Tuning a nanobody against HypA

A tryptophan, the only one in the site, sits on a strand of the hydrogenase maturation factor HypA from Fastidiosibacteraceae. Leucines and acidic side chains share this largely strand-built surface, which is the target of our binder, a nanobody. Every structure and binding outcome here was computed, and none was measured.

The target: MHEFSLCQSVITIVLDKAKSMGYEAQAVRQIELGVGQLAGVDIESMRFWFPVAAKDTPLVQSILNIAIKPAWAHCLTCTHDYQLSRFYDACPKCQSHDKEILTGQDMLVEKIEFVTSE

The starting nanobody: QVQLVESGGGSVQAGGSLRLSCAASGNIFSIYAMGWFRQAPGKEREGVAALIVSDGSTYYADSVKGRFTVSLDNAKNTVYLQMNSLKPEDTALYYCAARFSSGTKRFLRPPIYDYWGQGTQVTVSA

The predicted pose of the binder on its target:
């Protein structure tokens, strides 16, 4: 399952980041994951599989929050920057499909929130 | 969230210098790049300079190369824009911006940036 493997990768990244920051893994309360519009990720599938992937890990009690990040392209014909929801969307100014994707193709752990100290 | 607060703007005569600061706070450990942008009245926001946090690489608009220098103080989580040999056409509202993701080489394009400051005014008189 593609999204299950992505959840496992997120867990690995969060555990590594928490360790490098000097926190106990069980202190992770919330994970802010940015998912690009064009990243090829099914958000509801990620939400479904995250608790399953986290079950036997220190992150079992943590919450995954997902923010969808807009995708942007730079038109190589008229140099207009434009938002797109699908890779094949044309430049709204000149209707060209010749573009470079500026952002919105990746997935990134943007923030880790830890429980407050006792 | 990330908060960006610019400071150091002001009025200066042509040929003068200013140093802008952008203090970053909040969950800043994921910042990949910092950029400086400017917008004059009636014009679109344009990229001025950018810095990649991990390796210190810098990018500059042609109009400011050799006059402006972007730098980072990791201990203070502050990015600076040193502006020398200022010209009246440098008059604008200057913004600091932060990008969380890698994956582009176009670091002076506004849409790649996730968080923006409120801006600080720079006015250069003839």
């Amino acid at each position: 399952m593609h999204e299950f493997s992505l959840c496992q990768s997120v867990i690995t990244i969060v555990l590594d980041k928490a360790k490098s920051m000097g926190y106990e893994a069980q202190a992770v309360r919330q994970i802010e994951l940015g998912v690009g519009q064009l990243a090829g990720v099914d958000i509801e599938s990620m939400r479904f599989w995250f608790p399953v992937a986290a079950k036997d890990t220190p992150l079992v009690q943590s919450i995954l929050n997902i923010a969808i990040k807009p995708a942007w392209a730079h038109c190589l014909t008229c140099t207009h920057d434009y938002q797109l929801s699908r890779f094949y969307d044309a430049c709204p100014k000149c209707q060209s499909h010749d573009k470079e994707i500026l952002t919105g193709q990746d997935m990134l752990v943007e923030k880790i929130e830890f429980v407050t100290s006792e | 969230q990330v908060q960006l607060v610019e400071s150091g703007g002001g009025s200066v005569q042509a040929g003068g210098s200013l140093r802008l600061s952008c203090a970053a706070s909040g969950n800043i450990f994921s910042i990949y790049a910092m950029g400086w942008f400017r917008q004059a009245p009636g014009k679109e926001r344009e990229g001025v300079a950018a810095l990649i946090v991990s390796d210190g690489s810098t990018y500059y608009a042609d109009s400011v190369k050799g006059r402006f220098t972007v730098s980072l103080d990791n201990a203070k989580n502050t990015v600076y824009l040193q502006m020398n040999s200022l010209k009246p056409e440098d008059t604008a509202l200057y913004y600091c911006a932060a990008r969380f993701s890698s994956g582009t080489k176009r670091f002076l394009r506004p849409p790649i940036y996730d968080y923006w400051g409120q801006g600080t005014q720079v006015t250069v008189s003839a």

Residues are numbered sequentially along each chain, without an antibody numbering scheme. At the start, the binder's CDR3 loop made most of the contacts. Its P111 lay against that tryptophan, target W72, while its R106 and R109 formed salt bridges with target E100 and D81. Both arginines and binder I112 leaned on target L102. Binder R99 hydrogen-bonded to target T103, and F29, in CDR1, rested on target M21. In each round, a script made one or two swaps in the parent, the best design up to then.

1. The first swap, P to L at position 111, was predicted to leave the binder far less able to bind HypA. The proline had nestled against target W72 and D81, and with leucine no reliable bound arrangement emerged. Proline restricts the backbone and offers a compact ring to an aromatic neighbor, so leucine may have upset both the loop's shape and its fit.

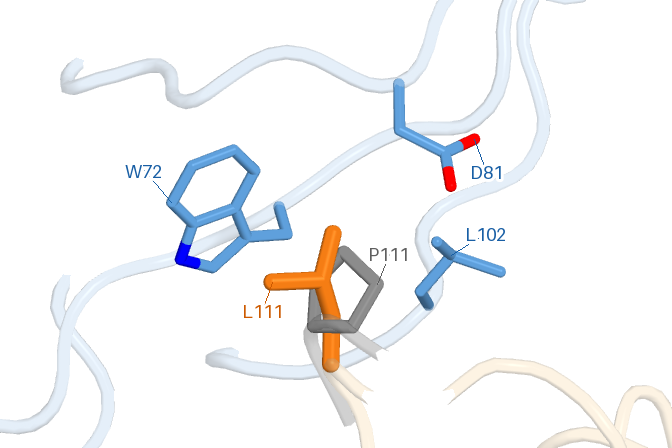
P to L at binder position 111 near target W72, D81 and L102, with the old side chain in gray, the new one in orange and target residues in blue. Throughout, dashed lines are the polar contacts of just the one model drawn; the text follows the consensus of the predictions, so the two can differ.

2. F to V at position 100, in CDR3, was an affinity-neutral change in the model. The phenylalanine had only grazed target L108, whereas valine settled against it. Binder Q1 also reached target K111, and binder T104 gained a hydrogen bond to target E100. These additions brought no clear advantage, and the parent stayed.

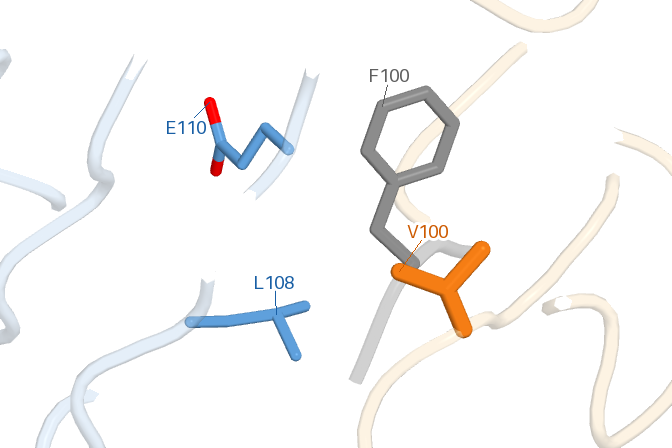
F to V at binder position 100, with target L108 and E110.

3. After S to H at position 30, predicted affinity stood level with the parent's. This CDR1 serine had no stable partner, while histidine lay against K17, on a target helix, and hydrogen-bonded to it. An exposed lysine is already well served by water, which may explain why the new bond earned so little.

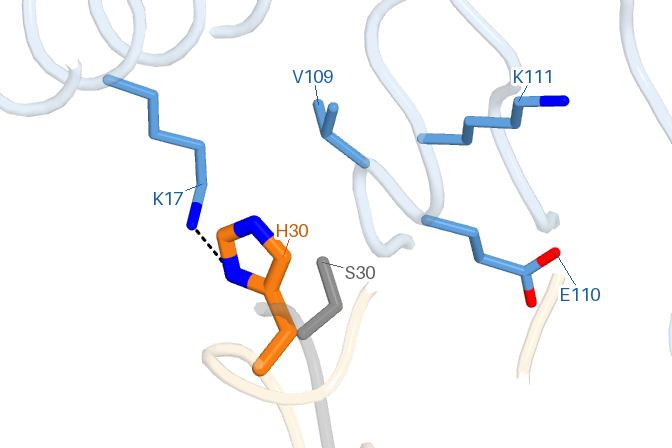
S to H at binder position 30, with target K17, E110 and K111.

4. R to E at position 109 was expected to render the binder far less potent. Arginine had paired with target D81 and rested on target L102, and the glutamate variant could not be placed on HypA with confidence. The likely reason is that the swap removed a salt bridge and set a negative charge beside an aspartate.

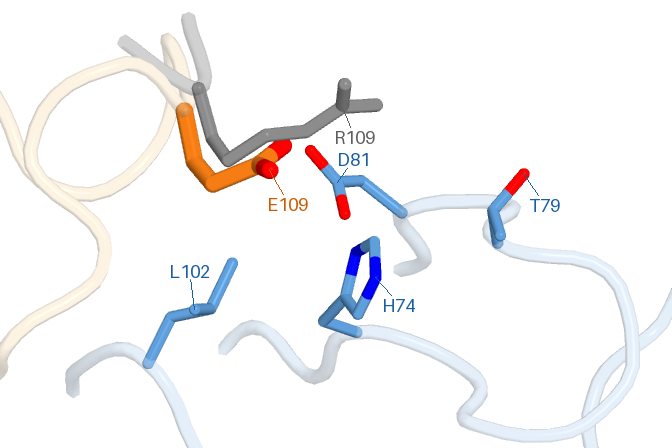
R to E at binder position 109, with target H74, D81 and L102.

5. With S to M at position 101 and I to M at position 112, computed binding came out much weaker than the parent's. The serine had merely brushed target L108, the isoleucine had sat on target L102, and the variant had no dependable pose. Trading a branched side chain for flexible methionine may have loosened the packing on that leucine, but either swap could have been responsible.

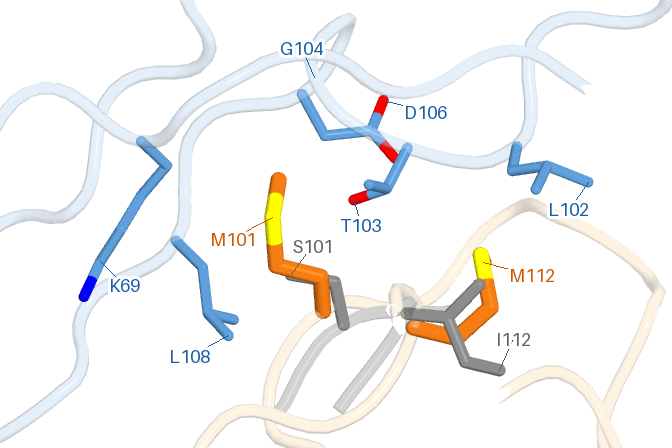
S to M at binder position 101 and I to M at 112, with target L102, D106 and L108.

6. Next came T to A at position 104 together with R to L at position 109. The predicted verdict was a large loss, with no convincing complex. The threonine had only skimmed target E100 and L102, whereas the arginine had held the bridge to target D81. Leucine can offer hydrophobic packing but no charge, so the missing bridge is a plausible cause, though the alanine may have contributed.

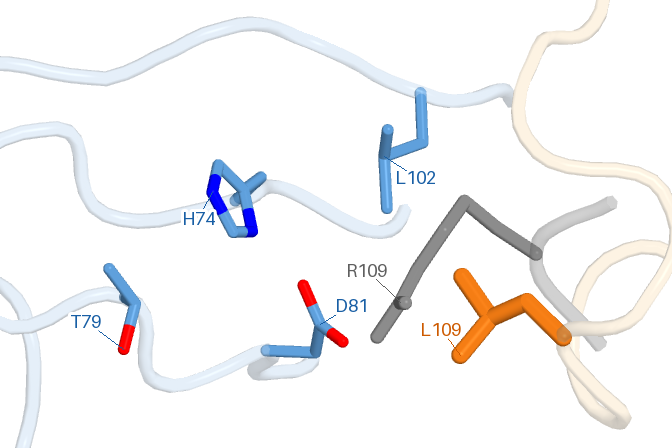
R to L at binder position 109, with target H74, D81 and L102.

7. The R to I swap at position 106 was predicted to leave the binder less able to bind. Arginine had stretched along target H74, E100 and L102 and formed a salt bridge with the glutamate. With isoleucine, the binder's placement became uncertain. A short, branched hydrocarbon probably could supply neither the reach nor the charge suited to this spot.

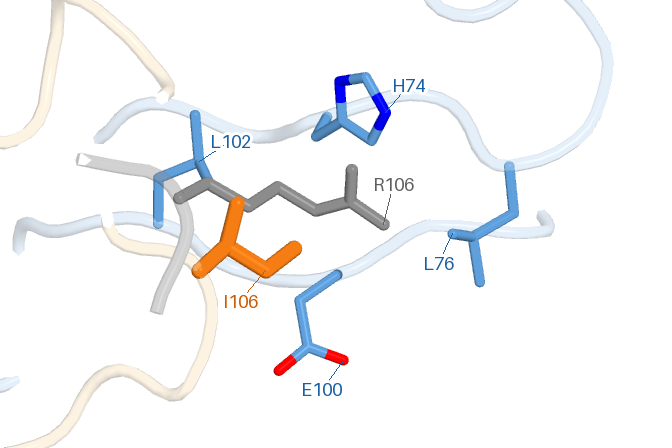
R to I at binder position 106, with target H74, E100 and L102.

8. F to N at position 100 was, by computation, a neutral change for affinity. Like valine, asparagine made fuller contact with target L108 than phenylalanine had. Since a small polar residue and a small hydrophobic one fared alike, the aromatic ring seemed dispensable, and touching L108 was apparently not enough for a gain.

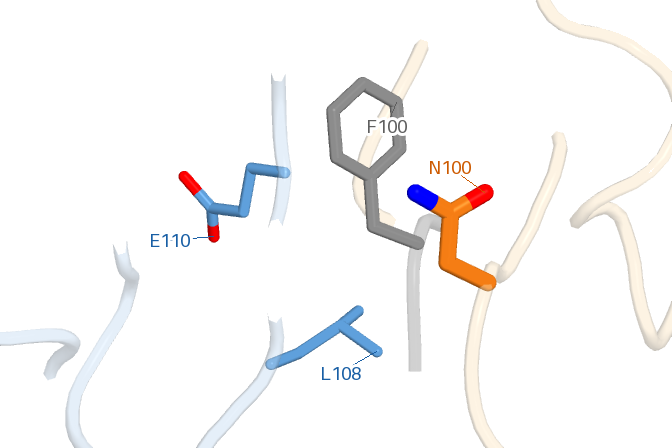
F to N at binder position 100, with target L108 and E110.

9. Modelled affinity after S to W at position 30 was about the same as the parent's. Tryptophan lay against target K17, where serine had made no lasting contact. Elsewhere, binder N27 hydrogen-bonded to the backbone of target E110, and binder F100 closed in on target L108. Neither ring tried at position 30 had helped, suggesting a tolerant edge of the interface, and serine stayed.

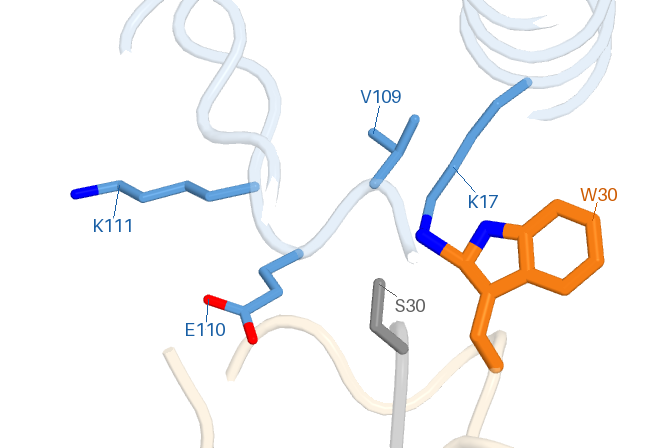
S to W at binder position 30, with target K17, E110 and K111.

10. F to L at position 29 plus R to G at position 109 was expected to make the binder much less potent. No trustworthy pose remained to show what became of the phenylalanine's contact with target M21 or the arginine's with target D81 and L102. The swaps could not be separated, but every variant lacking R109 had fared badly, consistent with a need for its positive charge and length.

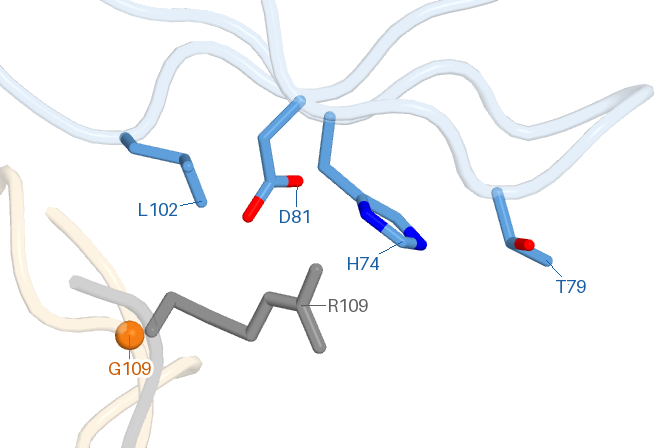
R to G at binder position 109, with target H74, D81 and L102.

11. With R to E at position 99 and G to T at position 103, predicted binding came out about equal to the parent's. The arginine's hydrogen bond to target T103 disappeared, and glutamate found no regular partner. The binder's new threonine touched D106, in a target loop, where glycine had made no steady contact. Either both changes mattered little or they offset each other, and neither was kept.

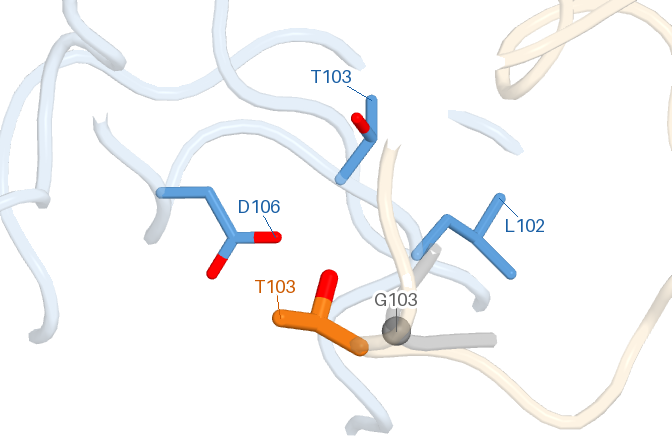
G to T at binder position 103, with target L102, T103 and D106.

12. This round paired S to Y at position 101 with F to Y at position 107. The computed verdict was a gain, and both swaps entered the parent. Where serine had hardly reached target L108, Y101 lay across target D106, M107 and L108 and hydrogen-bonded to E110 and the backbone of G34. Binder F100 also settled onto target L108, and binder T104 bonded to target E100. Position 107 had no steady contact before or after. Y101, with a ring for packing and a hydroxyl for polar partners, is therefore the likelier contributor, although it was never tested alone.

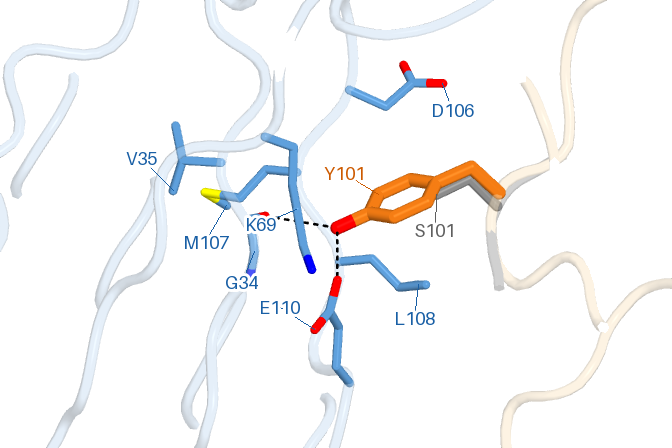
S to Y at binder position 101, with target G34, D106, M107, L108 and E110.

13. The I to T swap at position 28, in CDR1, was predicted to leave the binder better able to bind, and it was carried forward. Neither residue made stable contact with HypA, so the contacts do not explain the improvement.

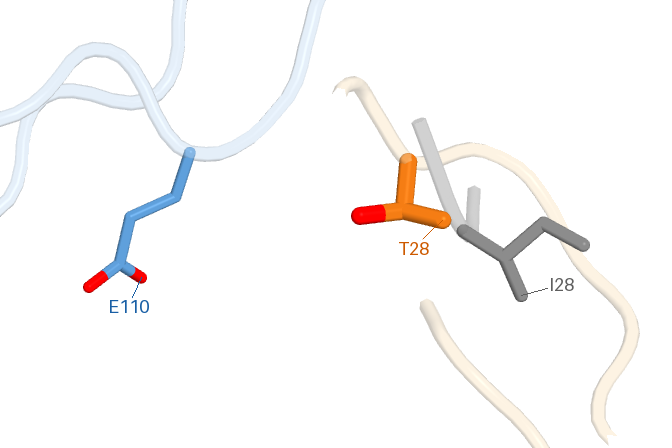
I to T at binder position 28, with target E110.

14. T to Y at position 104 was a strongly affinity-reducing change in the model, and threonine stayed. In this parent it hydrogen-bonded to target E100 and rested on target L102, while the tyrosine variant found no reliable fit. Both residues carry a hydroxyl, but tyrosine holds it much farther out, on a ring that may have been too bulky here.

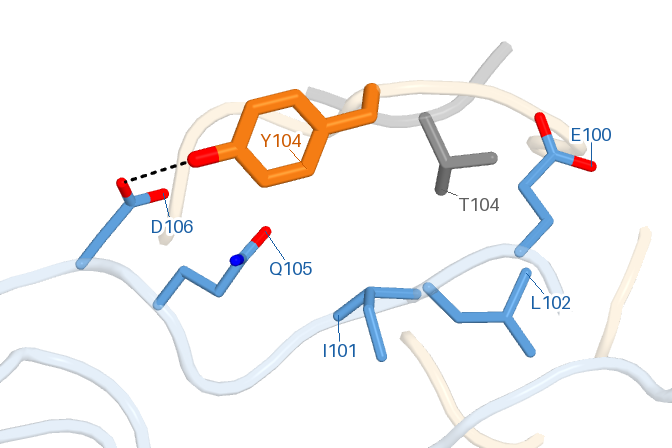
T to Y at binder position 104, with target E100, L102 and D106.

15. After F to L at position 100, predicted affinity stood far above the parent's, and the swap was kept. Phenylalanine had rested on target L108, and leucine touched both L108 and E110. Longer than valine, less polar than asparagine and slimmer than phenylalanine, it may have fitted this surface best. However, valine and asparagine were tried before the neighboring Y101 arrived, so the context could also have mattered.

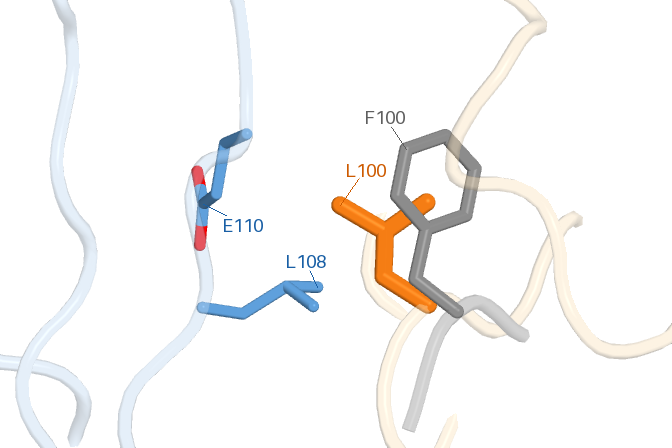
F to L at binder position 100, with target L108 and E110.

That variant was the best overall, with a confidently modelled interface and far better predicted binding than the start. It carried I to T at position 28, F to L at 100, S to Y at 101 and F to Y at 107.

The final nanobody: QVQLVESGGGSVQAGGSLRLSCAASGNTFSIYAMGWFRQAPGKEREGVAALIVSDGSTYYADSVKGRFTVSLDNAKNTVYLQMNSLKPEDTALYYCAARLYSGTKRYLRPPIYDYWGQGTQVTVSA

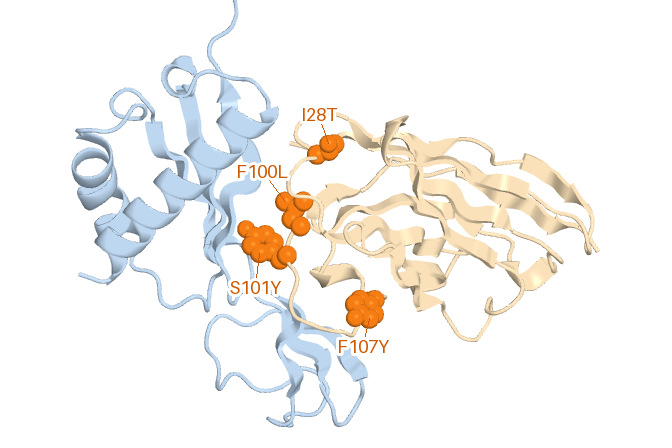
The whole final complex, with HypA in pale blue, the binder in pale orange and side chains that differ from the start as orange spheres.

For this target, the predictions favor a CDR3 that covers two patches. Around target L102, they favor long, positive side chains at binder positions 106 and 109, facing target E100 and D81. Beside these belong a proline at 111 against target W72 and a small, hydrogen-bonding threonine at 104. Around target L108 and E110, they favor a medium-sized aliphatic residue, leucine, at binder position 100, and probably a tyrosine at 101 to combine packing with hydrogen bonds.

CDR1 supported these patches in the final model, with binder F29 against target K17, M21, K111 and I112. Binder F29 and I112 were changed only in paired swaps, so keeping them is simply the cautious choice. Threonine was preferred to isoleucine at binder position 28 for reasons unknown, and larger rings at 30 offered no clear benefit. The predictions argue against removing or reversing the charge at 109, putting a short hydrophobic residue at 106, replacing the proline with leucine, or placing a bulky ring at 104.